Q: How can a nanobody grip a mostly helical surface where alanines, serines and prolines offer little to hold, and a tryptophan lies among charged side chains? The site belongs to an ABM domain-containing protein.

Target sequence: MSVQIVRFRTSPEQATAVAEQIRAVFSAVRATAPQGMHYTALRETDQPVFTPILELSDGAENPLPSIPSAAAFRDWLPSRTGDYPVPRSCTIVGRYSA

Starting nanobody: EVQLVESGGGLVQPGGSLTLSCAASGSTSSLFAMAWYRQAPGKKRELVAGIINSGSTNYMDSVKGRFTISRDNAKNSVYLQMNSLRAEDTAVYYCAAVKLTPDEASDYWGQGTLVTVSS

Predicted starting complex, target first:
């Protein structure tokens, strides 16, 4: 299991539009139904700060580049953040699912 | 609905050039992005180059400096100029188009055009 996270900030004025575009991209991901992936995108309640979290099963390749809308969104995102967000690799230290 | 038609594939020698074209028709007024993907036999389809509505472009590393994507919004068309072609560039090349609105992300694919780079 590998985990990558990205954290980025937008302007307050753009935060709602960015969240809506993320929801639309998640609909495309859901329609593609890629295997071996858990994908979550968070926004902080009171700030225009977003944290996508991508978990891949061992041996699974990242499917997002092969989904045109997801790839296009990632290419567009630097125009809203002023910077290209850098993924950070993480290790899971605990998980519970009910 | 968006329909995509690729053209320009063919057989070319190493070091040669080709230009691929993709024409979009149908509900094209809100296309957010267009892209070229390729799939070689036995390999996964991979993004070659993309262009978004602002004009920003992205390229896979192995084609940077050799391939150029461009877009003609008046014709709803995207082009891939491929120079300094190598055997590894042999693949079926697919055009993709993206609608991205607050409520929808829709991906559209063409049927593909074959590029063969061989001596």
């Amino acid at each position: 299991m590998s985990v990558q996270i990205v954290r980025f900030r937008t302007s307050p004025e753009q935060a709602t539009a960015v969240a809506e575009q993320i929801r639309a991209v998640f609909s495309a991901v859901r329609a593609t139904a890629p295997q071996g992936m858990h994908y979550t995108a968070l926004r902080e309640t009171d700030q225009p700060v977003f944290t996508p979290i991508l978990e891949l099963s061992d041996g699974a390749e990242n499917p997002l580049p092969s989904i045109p809308s997801a790839a296009a969104f990632r290419d567009w995102l630097p125009s809203r953040t002023g910077d290209y967000p850098v993924p950070r690799s993480c290790t899971i230290v605990g998980r519970y699912s009910a | 609905e968006v329909q995509l038609v690729e053209s320009g594939g063919g057989l070319v020698q190493p070091g040669g050039s080709l230009t691929l074209s993709c024409a979009a028709s149908g509900s094209t007024s809100s296309l957010f992005a267009m892209a070229w993907y390729r799939q070689a036999p036995g390999k996964k389809r991979e993004l070659v180059a993309g262009i978004i509505n602002s004009g920003s472009t992205n390229y896979m590393d192995s084609v940077k400096g050799r391939f150029t994507i461009s877009r003609d919004n008046a014709k709803n068309s995207v082009y891939l100029q491929m120079n300094s072609l190598r055997a590894e560039d042999t693949a079926v090349y697919y055009c993709a188009a993206v609608k991205l609105t607050p409520d929808e992300a829709s991906d559209y694919w063409g049927q593909g055009t074959l590029v063969t780079v061989s001596s």

A: It has to balance close packing with the needs of polar groups that lose contact with water. All structures and binding changes here come from computational predictions for each variant, not from measurements. Each trial is compared with the reference, the best design up to that point. Substitutions are always in the binder, and numbering runs sequentially along each chain.

Q: What happens with F32I, I52N, P102R and A105H?

A: These span all three binding loops, or CDRs. Binder F32 rests against target A72 and W76, I52 against target D75 and W76, P102 against target E20, and A105 against target A24. The combination is predicted to be severely damaging, with no reliable binding pose. Less hydrophobic cover for the tryptophan or added bulk in CDR3 could be responsible.

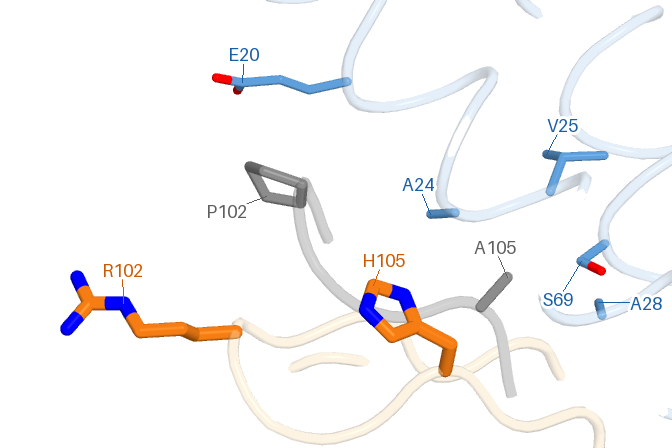
Binder A105H and P102R are overlaid on the reference pose near target E20 and A24, with old side chains gray, new ones orange and target residues blue. Only one of the repeated predictions is pictured each time, with dashes for its possible hydrogen bonds; the text counts only contacts that most of the models share.

Q: What about D107T alone?

A: Binder D107, in CDR3, lies against target P68 and S69, hydrogen bonding to the serine's backbone and side chain. Threonine is predicted to be highly damaging, and the binder cannot be confidently placed. A neutral hydroxyl probably cannot replace the carboxylate as an acceptor for those bonds.

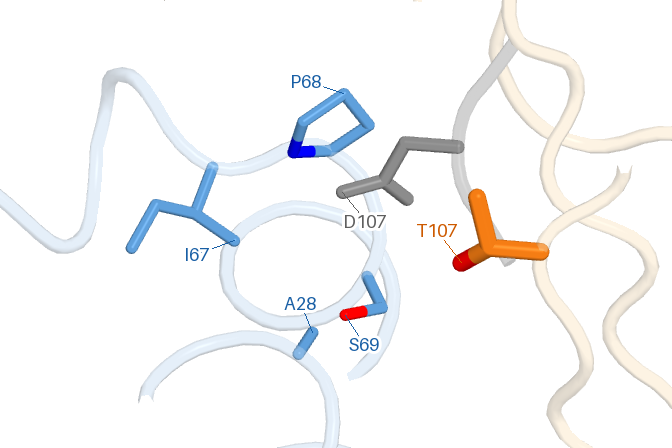
Binder D107T is shown beside target P68 and S69.

Q: And F32E with D107L?

A: Binder F32 covers target A72 and W76, while D107 bonds to target S69. This pair is predicted to be very damaging, leaving no dependable pose. It puts charge on a nonpolar patch and hydrocarbon at a polar site, and either mismatch might suffice.

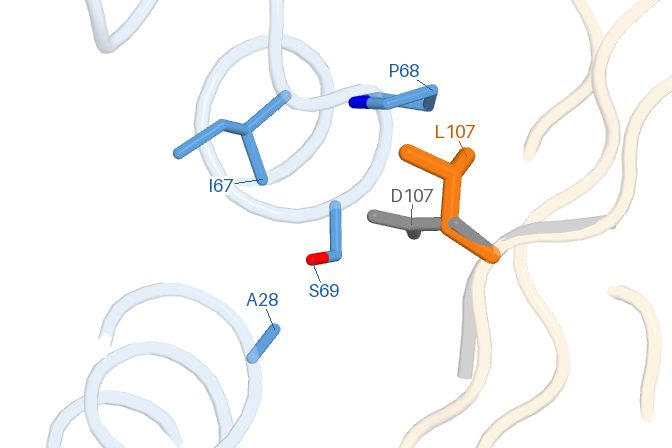
Binder D107L is overlaid on the reference pose near target P68 and S69.

Q: How do I52Q, L100K, E104K and D107E fare?

A: Binder I52 meets target D75 and W76. In CDR3, L100 meets target F73, E104 grazes target A24, and D107 holds target S69. The set is predicted to be severely damaging, and no convincing complex forms. Glutamate keeps the charge at 107 but may reach too far, although the lost hydrophobic side chains could matter as much.

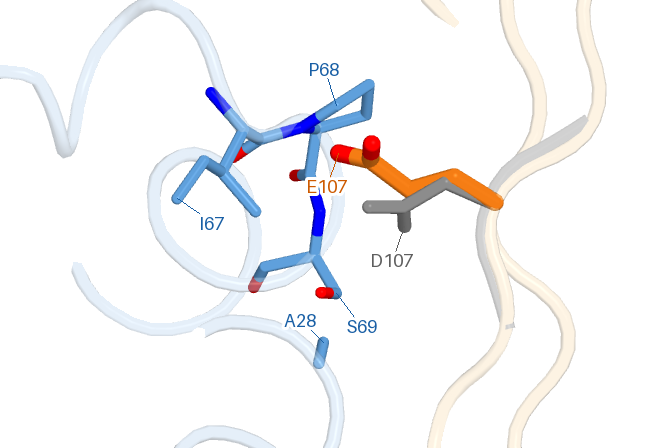
Binder D107E is placed on the reference pose beside target P68 and S69.

Q: What does V98Y do?

A: Binder V98, in CDR3, nestles among target P68, S69 and A72. Tyrosine is predicted to be strongly damaging, with no trustworthy pose. Its ring is probably too large for that space.

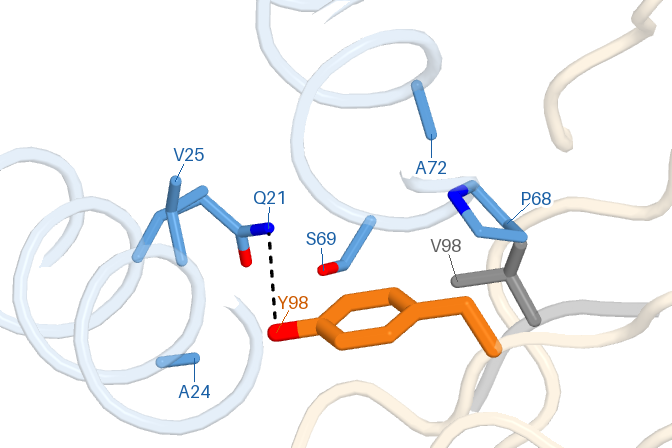
Binder V98Y appears with target P68, S69 and A72.

Q: And V98T with P102G?

A: Binder V98 has those same neighbors, and P102 leans on target E20. The pair is predicted to be advantageous and becomes the reference. T98 hydrogen bonds to the backbone of target S69, while G102 only brushes target E20 and A24. Binder D103 gains a backbone-to-backbone hydrogen bond with target A24, and the A105 backbone bonds to target S27, though binder L100 loses target F73. Threonine plausibly adds polarity at valine's size while glycine lets the loop settle, but their contributions cannot be separated.

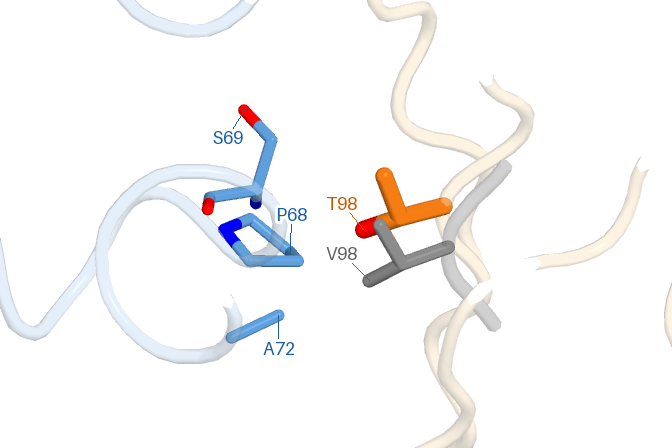
Binder V98T is shown among target P68, S69 and A72.

Q: What comes of E104D with D107S?

A: Binder E104 lightly touches target A24 and S27, and D107 still bonds to target S69. Together the substitutions are predicted to be highly damaging, leaving the pose uncertain. Given the D107T result, losing the carboxylate at 107 is the likelier cause.

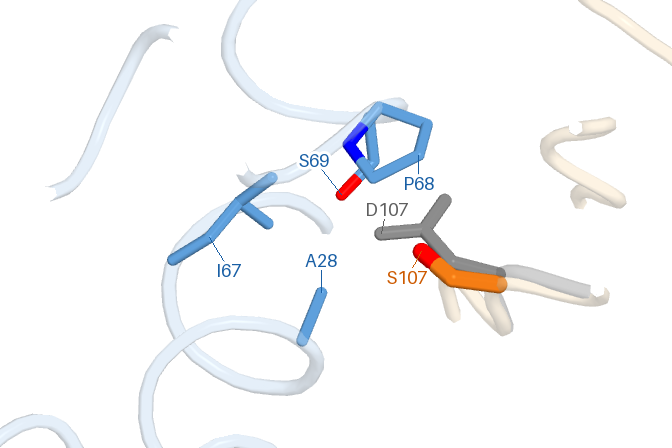
Binder D107S is overlaid on the reference pose by target P68 and S69.

Q: What about S54D?

A: Binder S54, in CDR2, has no consistent target contact. Aspartate is predicted to be advantageous and is carried forward. It only just reaches target R80, so attraction between opposite charges is a more likely explanation than packing.

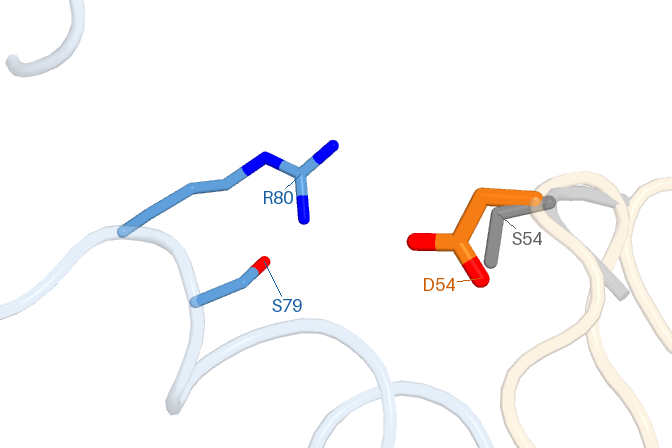
Binder S54D appears near target S79 and R80.

Q: How does F32Y fare?

A: Binder F32, in CDR1, sits against target A72 and W76. Adding the hydroxyl is predicted to be damaging. Tyrosine keeps both neighbors and gains a hydrogen bond to target W76, so the contacts do not explain the loss. Perhaps that bond fails to repay the cost of taking the hydroxyl out of water.

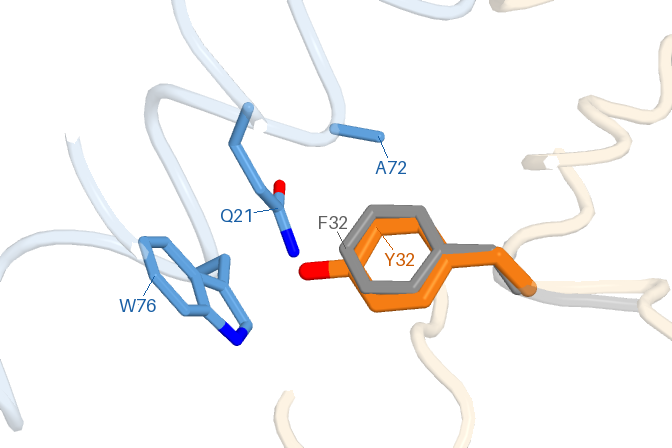
Binder F32Y is shown with target Q21, A72 and W76.

Q: What happens with I52V, T57I, T101V and E104K?

A: Binder I52 now contacts target A72, D75 and W76, and E104 rests on target S27. Neither threonine has a steady partner. The set is predicted to be advantageous, and all four enter the reference. V52 retains target A72 and W76, K104 skims target A24 and S27, and I57 and V101 make no lasting contact. Binder F32 gains target Q21, while N58 loses its hydrogen bond to target D75. These mixed changes do not clearly explain the gain or single out any substitution.

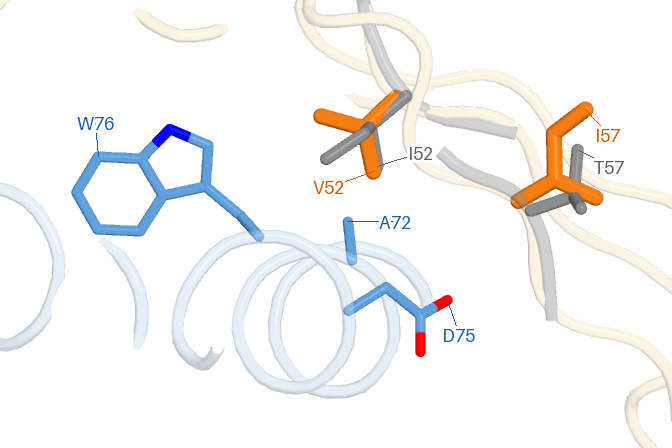
Binder I52V and T57I appear with target A72, D75 and W76.

Q: And K104Q with D107I?

A: Binder K104 grazes target A24 and S27, whereas D107 engages target P68 and S69. The pair is predicted to be severely damaging, without a reliable pose. Isoleucine's side chain cannot hydrogen bond, which is probably the main problem.

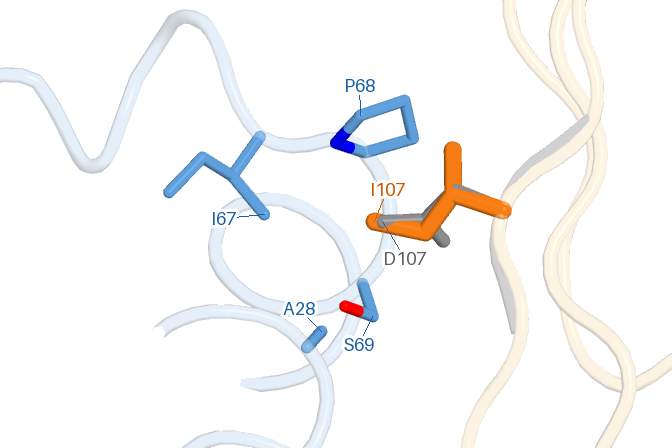
Binder D107I is placed on the reference pose near target P68 and S69.

Q: What does A33V do?

A: Binder A33, in CDR1, scarcely reaches target A72. Valine is predicted to be damaging. It presses against that alanine, and binder S56 gains contact with target D75, but binder D107 loses its packing against target S69. The added bulk may nudge the binder out of its seat.

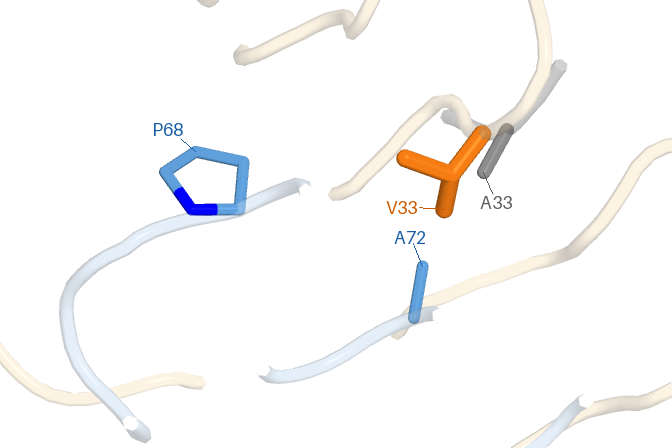
Binder A33V is shown beside target P68 and A72.

Q: What about S56T with D107K?

A: Binder S56, in CDR2, brushes target D75, and D107 bonds to target S69. This trial is predicted to be very damaging, and no pose is convincing. Lysine is long, positive and a hydrogen bond donor, so it probably cannot fill aspartate's role.

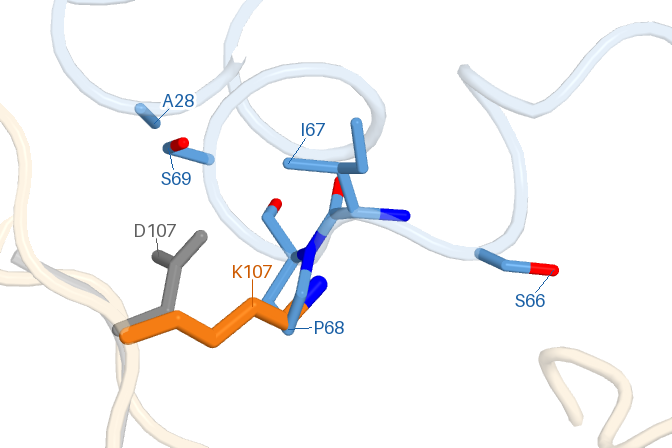
Binder D107K is overlaid on the reference pose near target S66, P68 and S69.

Q: How do S56R, N58I, A96S and K104Y fare?

A: Binder N58 rests on target D75, which S56 grazes. A96 meets target P68, and K104 skims target A24 and S27. The combination is predicted to be strongly damaging, and the binder docks differently. R56 hydrogen bonds to target Q21, I58 lies against target P68, S69 and A72, S96 has no steady partner, and Y104 brushes target R23. The new isoleucine may favor a competing, poorer fit, but its effect is not isolated.

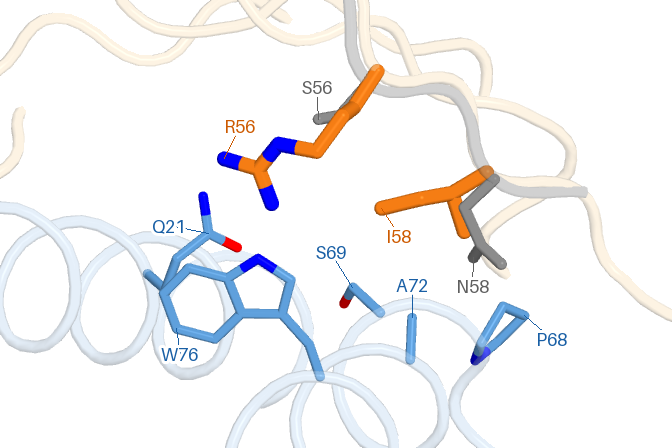
Binder N58I and S56R appear near target Q21, P68, S69 and A72, with the old binder laid onto the new pose.

Q: And N58Q, G102Y, K104R and D107Y?

A: Binder N58 contacts target D75, and D107 holds target S69. G102 lightly touches target E20 and A24, as K104 does target A24 and S27. The set is predicted to be highly damaging, with no dependable placement. Losing the aspartate could be enough, and the tyrosines may also crowd CDR3.

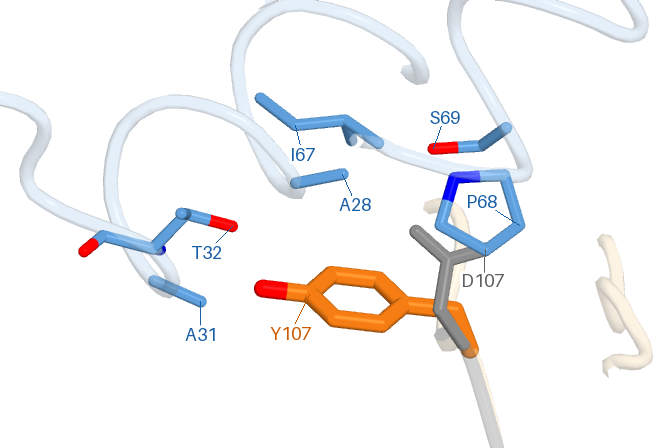
Binder D107Y is placed on the reference pose by target A28, P68 and S69.

Q: What comes of F32Y with D107M?

A: Binder F32 covers target Q21, A72 and W76, while D107 engages target P68 and S69. The pair is predicted to be severely damaging, leaving the complex unresolved. Methionine is a poor hydrogen bond acceptor, which probably compounds the cost of tyrosine at 32.

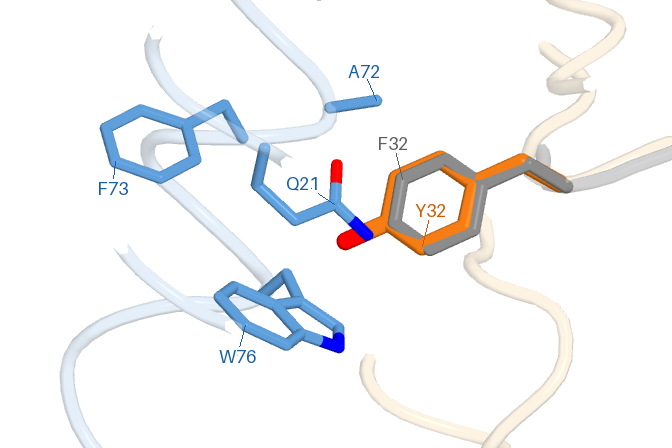
Binder F32Y is overlaid on the reference pose beside target Q21, A72 and W76.

Q: What about L100H?

A: Binder L100 now makes only glancing contact with target Q21 and A24. Histidine is predicted to be strongly damaging, with no reliable pose. Such light contacts do not explain this, though leucine may help hold CDR3 in shape.

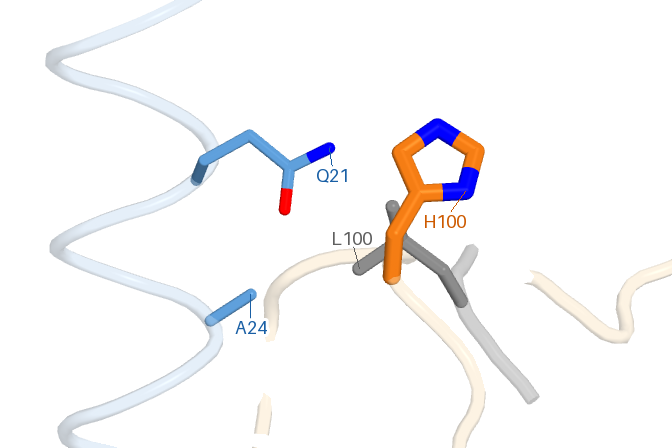
Binder L100H is placed on the reference pose near target Q21 and A24.

Q: And F32Y with D54S?

A: Binder F32 lies against target Q21, A72 and W76, and in this reference D54 forms a salt bridge with target R80. The pair is predicted to be highly damaging. Y32 keeps its neighbors and hydrogen bonds to target Q21, but S54 loses the bridge and merely brushes target W76. F32Y alone costs less on an earlier reference, which suggests that the missing charge adds to the harm.

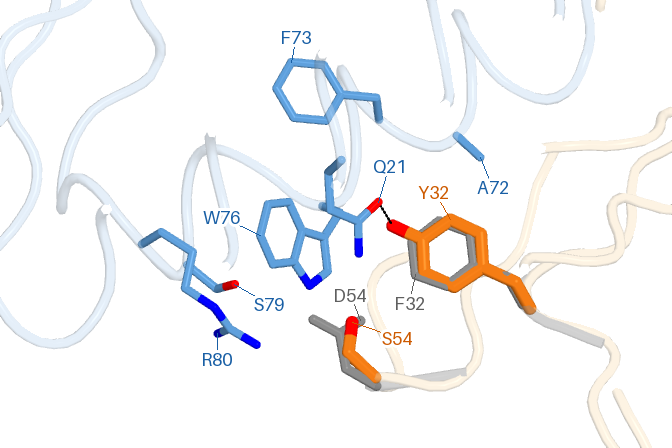
Binder F32Y and D54S appear with target Q21, W76 and R80.

Q: Which design is best overall?

A: It is the reference carrying I52V, S54D, T57I, V98T, T101V, P102G and E104K. Together these are predicted to be strongly advantageous over the start, with a confidently modelled interface.

Its sequence: EVQLVESGGGLVQPGGSLTLSCAASGSTSSLFAMAWYRQAPGKKRELVAGIVNDGSINYMDSVKGRFTISRDNAKNSVYLQMNSLRAEDTAVYYCAATKLVGDKASDYWGQGTLVTVSS

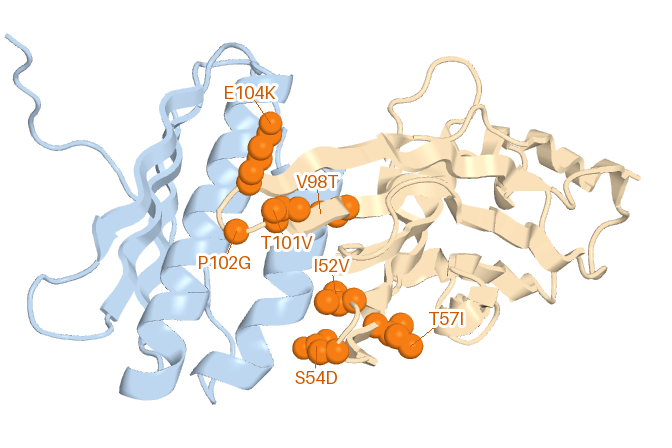
The whole complex shows the target in pale blue and the binder in pale orange, with side chains that differ from the start as orange spheres.

Q: What does this target want from a binder?

A: The predictions favor a close fit around target P68 and S69. Binder D107 and the compact T98 hydrogen bond to the serine, while A96 and the framework residues Y37 and W109 surround the proline. Target A72 and W76 suit nonpolar side chains, with phenylalanine at binder position 32 and valine or isoleucine at 52.

Opposite charges complete the modelled interface: binder D54 pairs with target R80, D103 with target R23, and K44 with target E61, although only the first is probed by a substitution. The predictions also favor keeping binder L100 and, alongside T98, glycine at 102. They disfavor extra bulk at binder positions 33 and 98, tyrosine at 32, histidine at 100, and every variant tried that gives up D107.